# Designing a minibinder for human D-dopachrome decarboxylase

The binder covers a patch of human D-dopachrome decarboxylase made largely of loops, where glycines leave the backbone exposed between basic and acidic side chains. All effects on binding described here come from computed structures, and neither structures nor outcomes have been measured in a laboratory.

Target sequence: PFLELDTNLPANRVPAGLEKRLCAAAASILGKPADRVNVTVRPGLAMALSGSTEPCAQLSISSIGVVGTAEDNRSHSAHFFEFLTKELALGQDRILIRFFPLESWQIGKIGTVMTFL

Starting binder, 91 residues: MSEEEARAIARRLIREAIEELERADRERGLSYEEIRRIKQKYLDKFEAEGIEGPALHLYWNFIDLFMRLVRQKGMSPEEALRKARAKFLGE

Predicted starting complex, target first:
Amino acid sequence: PFLELDTNLPANRVPAGLEKRLCAAAASILGKPADRVNVTVRPGLAMALSGSTEPCAQLSISSIGVVGTAEDNRSHSAHFFEFLTKELALGQDRILIRFFPLESWQIGKIGTVMTFL
Amino acid sequence: MSEEEARAIARRLIREAIEELERADRERGLSYEEIRRIKQKYLDKFEAEGIEGPALHLYWNFIDLFMRLVRQKGMSPEEALRKARAKFLGE
């Protein structure tokens, strides 16, 4: 899984070690091995969410097999919102999550794609 | 344990997981909760055997294939398991 967290919070307002804790949370929530979770945290961005530039965050989640239904994503959303509101001190109305189901051929690894691994 | 021994154990456990999924599907149908339970049961068996590294990744590759076919592409569990047998067990 690939997780990208964008926020307009300045870097000094993002808790230290968030990328590692998000890796662990995502592994648990998505049911994936922790060593296959890739996290990027991008603070200090110019952002507007729902028409407001107040503190906010957007999480993008790309994964094979676990983000392909509304019911699965509803469950994931609940757990990720709990994590993000606590870690970033943001209200639920200042966070959005996007889910991107991936096919194996959309992931390049070791000079090939996951289809052939 | 050697890498070859670990891979042999991995193939055996993958076969057992496939067989359990097939039985569960025939008897009750496979809910997401049942798939998750069987997935964890066999992950625990890999841990009990001390399997890690490439042999453990073989199991996760099987799980990714199965979950993608069933939960993302809407394939029947029966057809998805036939494809998994072919890819991971040569059957």

The binder's third helix supplies most contacts, helped by its second and fourth. Each step makes substitutions in the baseline, the best design so far, and is judged against it. Substituted residues always belong to the binder.

## Step 1: W60S and R68Q

In helix 3, Trp60 lies against target Gly31, Lys32 and Pro33, while Arg68 contacts target Ile64 and forms a salt bridge with Glu103. Predicted binding is essentially unchanged, so the baseline stays. Ser60 hydrogen-bonds to target Arg36 and Gln68 to target Ser104, perhaps offsetting the lost contacts.

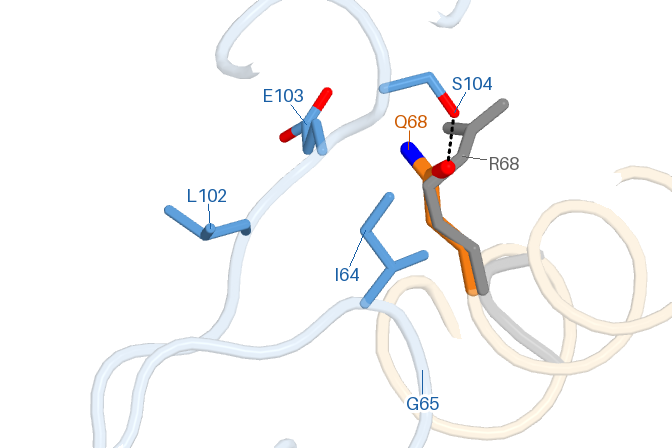
R68Q, with the old side chain gray, the new one orange, and target residues including Ile64, Glu103 and Ser104 blue. In every panel, a dashed line is a polar contact in that particular model; the discussion ignores those that don't recur across predictions.

## Step 2: Y32R and R71H

Tyr32 in helix 2 grazes target Asp72, the salt-bridge partner of binder Arg71 in helix 3. The modelled interface holds about level, and neither substitution is kept. Arg32 takes over the bridge while His71 makes only faint contact, so the changes may cancel.

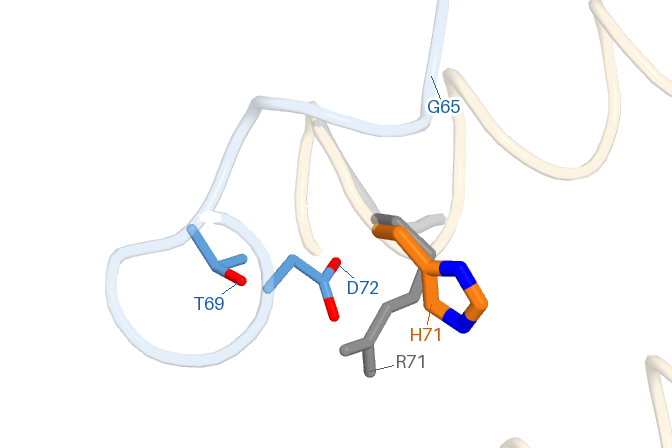
R71H beside target Gly65, Thr69 and Asp72.

## Step 3: H57D, M67K, K73H and K87H

Along helix 3, His57, Met67 and Lys73 meet target Arg36, Gly65 and Glu103 respectively; Lys87 in helix 4 hydrogen-bonds to the backbone of target Thr115. This variant is predicted to bind worse and is dropped. It cannot be placed reliably on the target, so contacts offer no explanation.

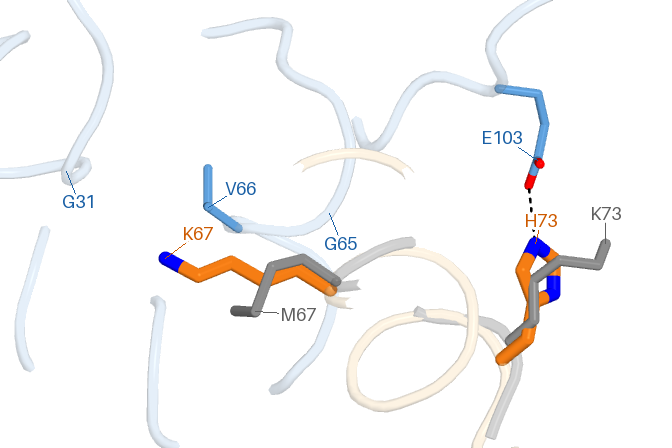
M67K and K73H with target Gly65, Val66 and Glu103.

## Step 4: M67L and R68A

Met67 rests on target Gly65, and Arg68 engages target Ile64 and Glu103. The modelled interface improves, making this the baseline. Leu67 keeps the glycine contact, whereas Ala68 gives up the salt bridge and only brushes the target. Compact side chains may fit better against this loop, though the two effects cannot be separated.

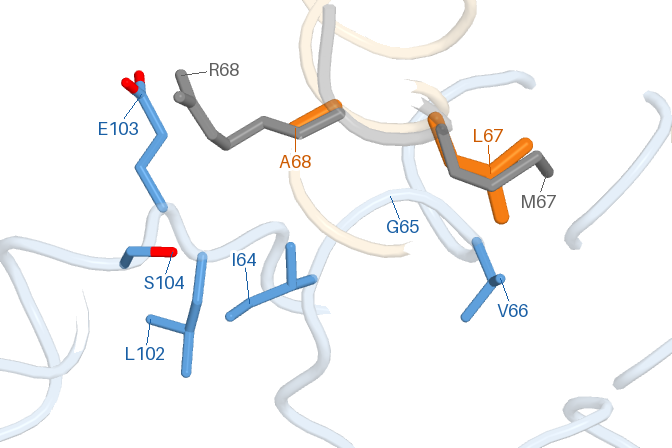
R68A and M67L near target Ile64, Gly65 and Glu103.

## Step 5: H57N and K73H

In this baseline, His57 hydrogen-bonds to target Asp35 and leans on target Arg36, while Lys73 pairs with target Glu103. Predicted binding is probably reduced, and the baseline stands. Asn57 scarcely reaches the target, and His73 replaces the salt bridge with a hydrogen bond and packing. Neither can be singled out as the cause.

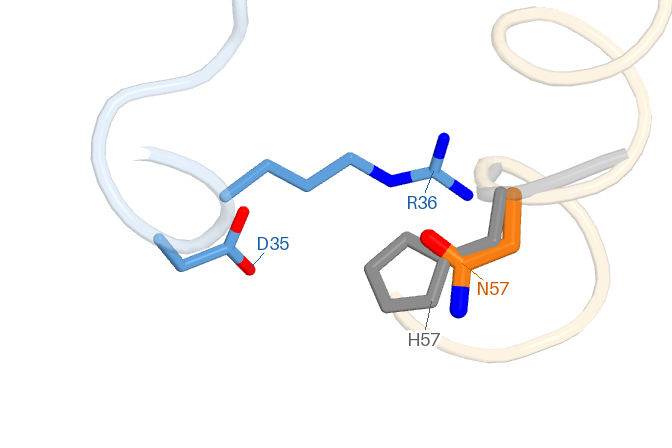
H57N beside target Asp35 and Arg36.

## Step 6: K39Q, L43A, H57N and L65E

Lys39 in helix 2 hydrogen-bonds to the backbone of target Gly31, and His57 meets target Asp35 and Arg36. Leu43 (helix 2) and Leu65 (helix 3) make no lasting target contact. The result is a predicted gain, and all four substitutions carry forward.

Gln39 preserves the backbone bond, Asn57 makes little contact, and Ala43 and Glu65 find no steady partner. Binder Arg36 gains a bond to the backbone of target Ser28, and binder Trp60 trades target Gly31 and Lys32 for target Arg36. The benefit may therefore be indirect, arising from how the helices sit.

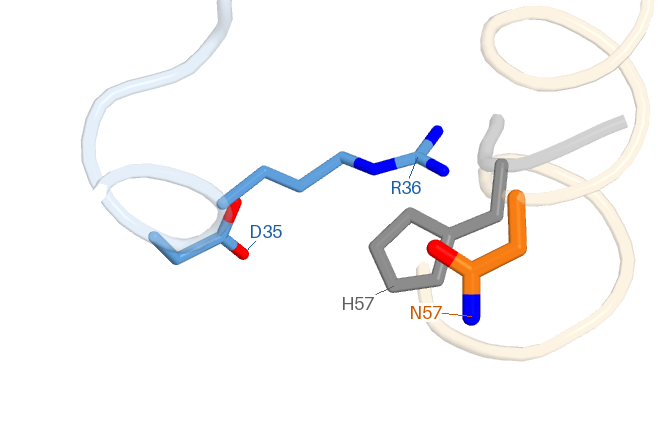
H57N with target Asp35 and Arg36.

## Step 7: Y32P, W60Y, Q72K and K87R

Tyr32 contacts target Asp72, and Trp60 covers target Pro33 and Arg36. Gln72 in helix 3 bonds to the target backbone at Gly65 and Leu102, as Lys87 does at Thr115. Predicted binding is sharply reduced, and the variant is discarded. No dependable bound arrangement emerges. Proline may disturb helix 2, and lysine cannot both donate and accept hydrogen bonds as glutamine does.

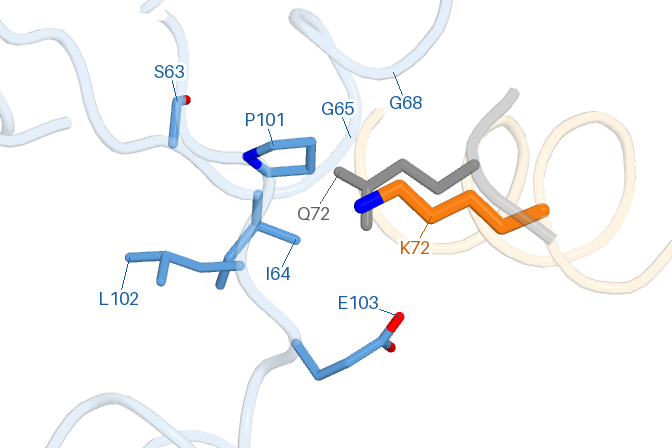
Q72K among target Gly65, Pro101 and Leu102.

## Step 8: Y32H, A43L, L67M and A68Y

Tyr32 and Leu67 rest on target Asp72 and Gly65 respectively, Ala68 skims target Ile64 and Gly65, and Ala43 has no steady partner. The modelled interface deteriorates greatly, leaving the baseline in place. Tyr68 engages target Ile64 and Glu103, but His32 makes little contact and binder Gln39 loses its backbone bond. Bulk at position 68 may gain local contacts while disturbing the wider fit.

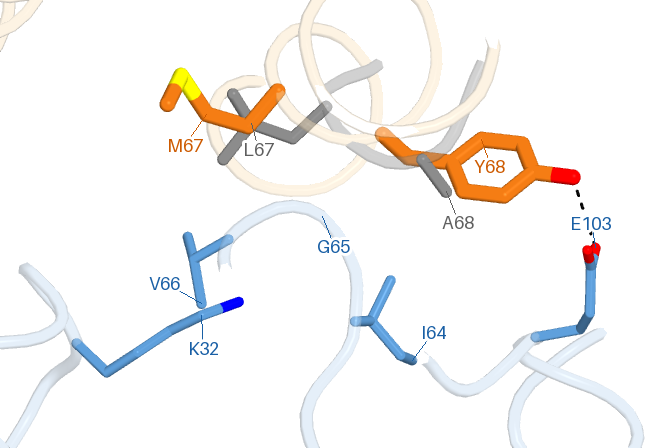
A68Y and L67M near target Ile64, Gly65 and Glu103.

## Step 9: W60L and K87T

Trp60 sits against target Pro33 and Arg36, and Lys87 reaches the backbone of target Thr115. This is a far poorer predicted binder and is set aside. Leu60 keeps the same neighbours, but Thr87, presumably too short, loses contact. Binder Asn61 also loses its bond to target Arg36. Either substitution could be responsible.

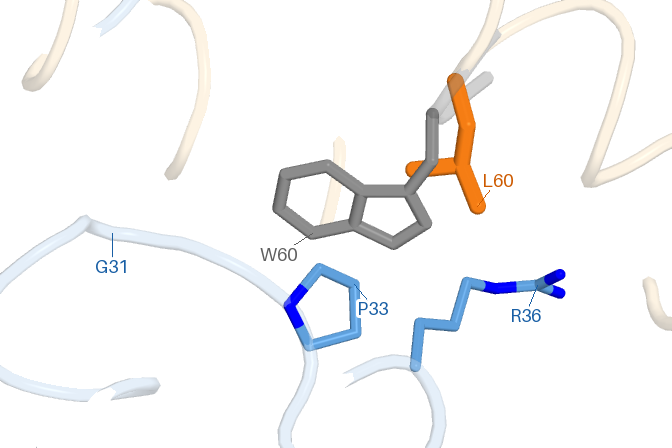
W60L beside target Gly31, Pro33 and Arg36.

## Step 10: K73H and K83E

Lys73 forms a salt bridge with target Glu103, while Lys83 in helix 4 has no persistent target contact. A slight predicted gain makes this the baseline. His73 lies against Glu103 and hydrogen-bonds to it, as binder Gln72 also forms a bond there. This network may help, but it also appears in step 5 without benefit, so Glu83 or the surrounding sequence may matter.

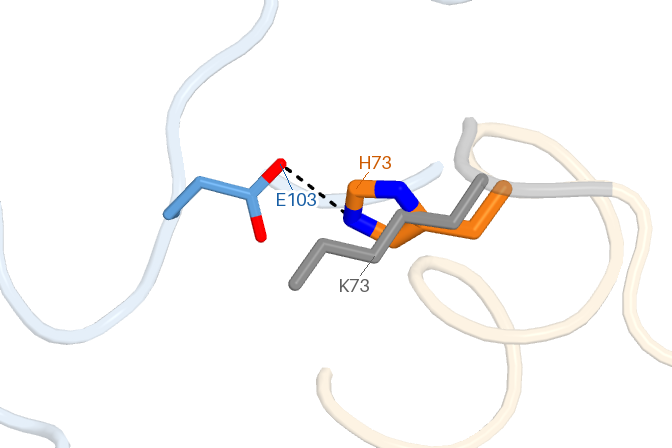
K73H beside target Glu103.

## Step 11: Q39K, N57H, E65L and A68R

These substitutions restore starting residues. Gln39 bonds to target Gly31, while Asn57, Glu65 and Ala68 lightly touch the target around Arg36, Ser104 and Ile64 respectively. The predicted loss is large, and the baseline holds. His57 nevertheless bonds to target Arg36, and Arg68 regains its bridge to target Glu103. These contacts do not explain the loss, although crowding at position 68 would agree with step 8.

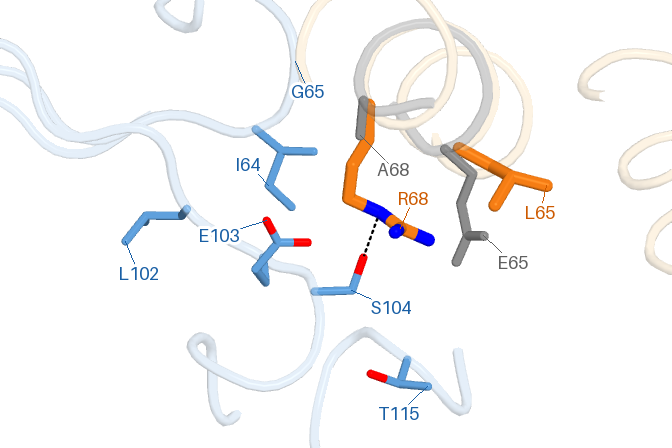
A68R and E65L with target Ile64, Glu103, Ser104 and Thr115.

## Step 12: N57D and W60V

Asn57 grazes target Arg36, which Trp60 covers along with Pro33. The variant is predicted to bind much worse and is not kept. Asp57 forms salt bridges with target Arg36 and Lys109, but Val60 hardly reaches the surface, and binder Asn61 and Asp64 lose their bonds to target Arg36. New charge pairs apparently cannot replace that arrangement.

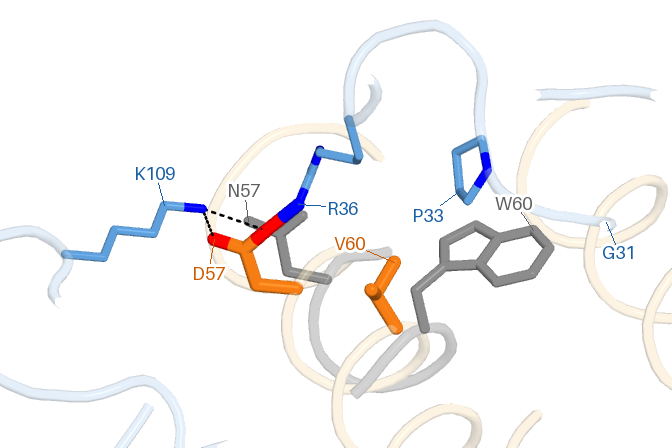
W60V and N57D near target Pro33, Arg36 and Lys109.

## Step 13: N57D, W60I, N61D and H73R

Asn57, Trp60 and Asn61 cluster around target Arg36, and His73 holds target Glu103. The modelled interface deteriorates severely, so the baseline remains. Both aspartates pair with target Arg36 and Ile60 retains packing, but Arg73 nearly loses Glu103. Binder Tyr32 and Lys87 lose contacts too, suggesting costs spread across the interface.

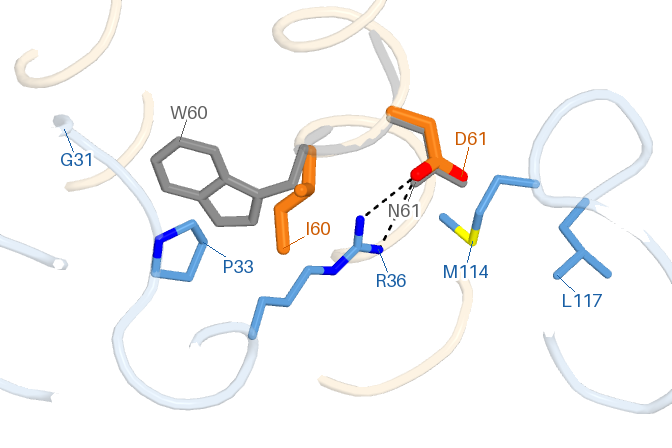
W60I and N61D with target Pro33, Arg36 and Leu117.

## Step 14: Y32R, N61E, E65N and H73N

Tyr32 lies on target Val66 and Asp72, and Glu65 brushes target Ser104 and Thr115. Asn61 and His73 bond to target Arg36 and Glu103 respectively. Predicted binding is greatly reduced, and nothing carries forward. Arg32 pairs with target Asp72 and Asn73 keeps a hydrogen bond, but binder positions 61 and 64 lose their bonds to target Arg36, and Lys87 its backbone bond. Those losses plausibly outweigh the new bridge.

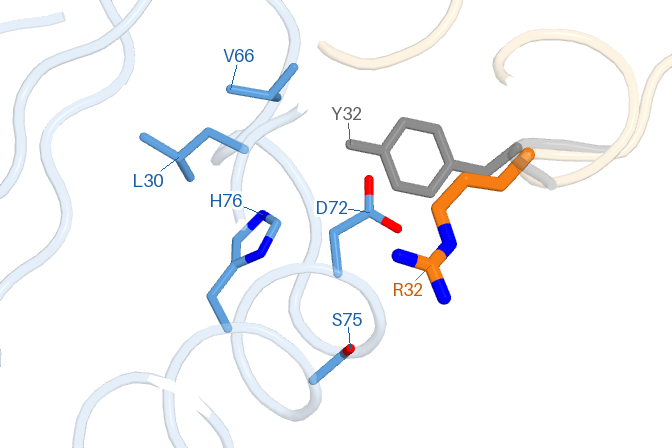
Y32R near target Val66, Asp72 and His76.

## Step 15: N57E and Q72D

Asn57 just reaches target Arg36, while Gln72 bonds to target Gly65, Leu102 and Glu103. Predicted binding is about the same, and the baseline is retained. Binder Asp72 keeps only the Gly65 contacts, but Glu57 bridges to target Arg36 and Lys109, possibly compensating.

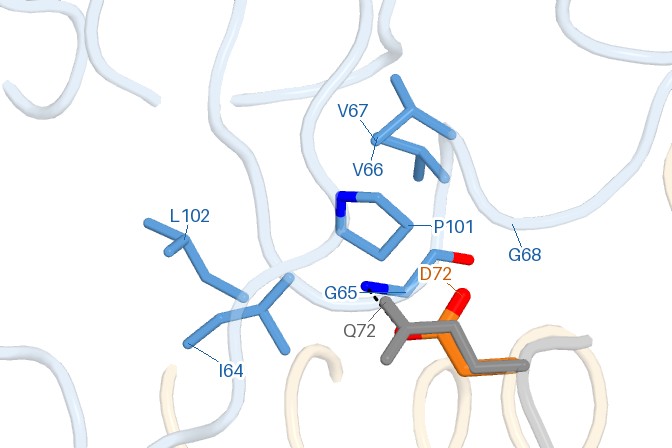
Q72D among target Gly65, Pro101 and Leu102.

## Step 16: R36Q and L67Q

Binder Arg36 in helix 2 bonds to the backbone of target Ser28 and Ile29, and Leu67 covers target Gly65. A predicted loss follows, so both substitutions are dropped. Gln36 lacks those bonds, probably for want of reach, while Gln67 keeps the glycine contact but may pay for burying a polar group.

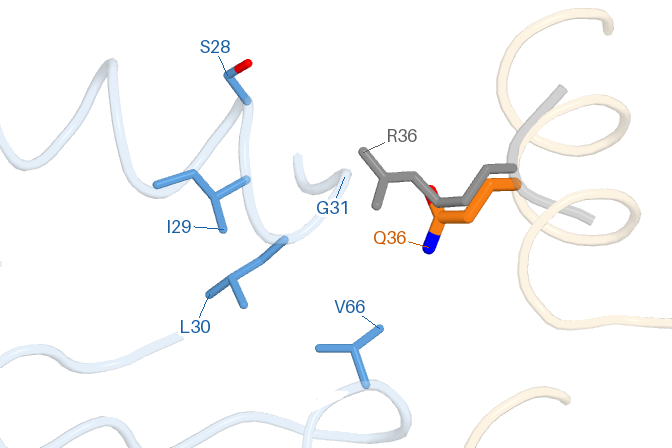
R36Q beside target Ser28, Ile29, Leu30 and Gly31.

## What this target wants from a binder

The best design comes from step 10 and carries K39Q, L43A, H57N, L65E, M67L, R68A, K73H and K83E. It is predicted to bind far better than the start, with moderate confidence in the modelled interface.

Final sequence: MSEEEARAIARRLIREAIEELERADRERGLSYEEIRRIQQKYADKFEAEGIEGPALNLYWNFIDEFLALVRQHGMSPEEALREARAKFLGE

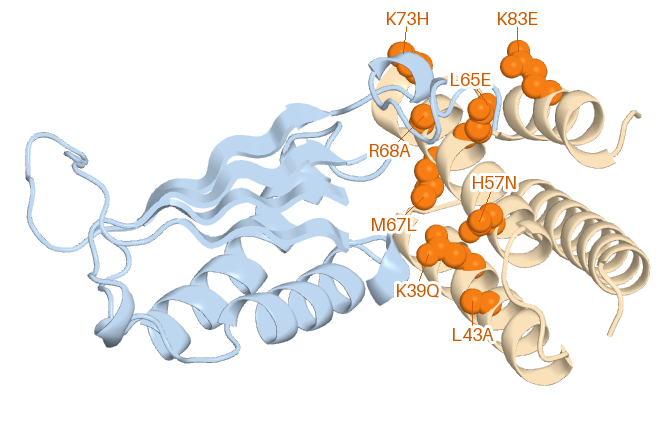
The final complex, with the target pale blue, the binder pale orange and side chains that differ from the start as orange spheres.

The predictions favor long polar side chains that reach the target's backbone: binder Arg36 to Ser28 and Ile29, Gln39 to Gly31, Gln72 to Gly65 and Leu102, and Lys87 to Thr115. The target's basic patch around Lys32 and Arg36 takes a broad ring, an amide and an acid, supplied by binder Trp60, Asn61 and Asp64. Target Asp72 is met by the binder's aromatic Tyr32 and positive Arg71, and target Glu103 by hydrogen bonds from binder Gln72 and His73. Beside target Gly65, the favored pair is a nonpolar Leu67 and a small Ala68.

The predictions discourage bulk at position 68 and trading established contacts for extra salt bridges. They also favor keeping Trp60: every later variant replacing it fares much worse, although serine is tolerated alongside R68Q at the start. Because every step combines substitutions, these preferences remain inferences about positions acting together.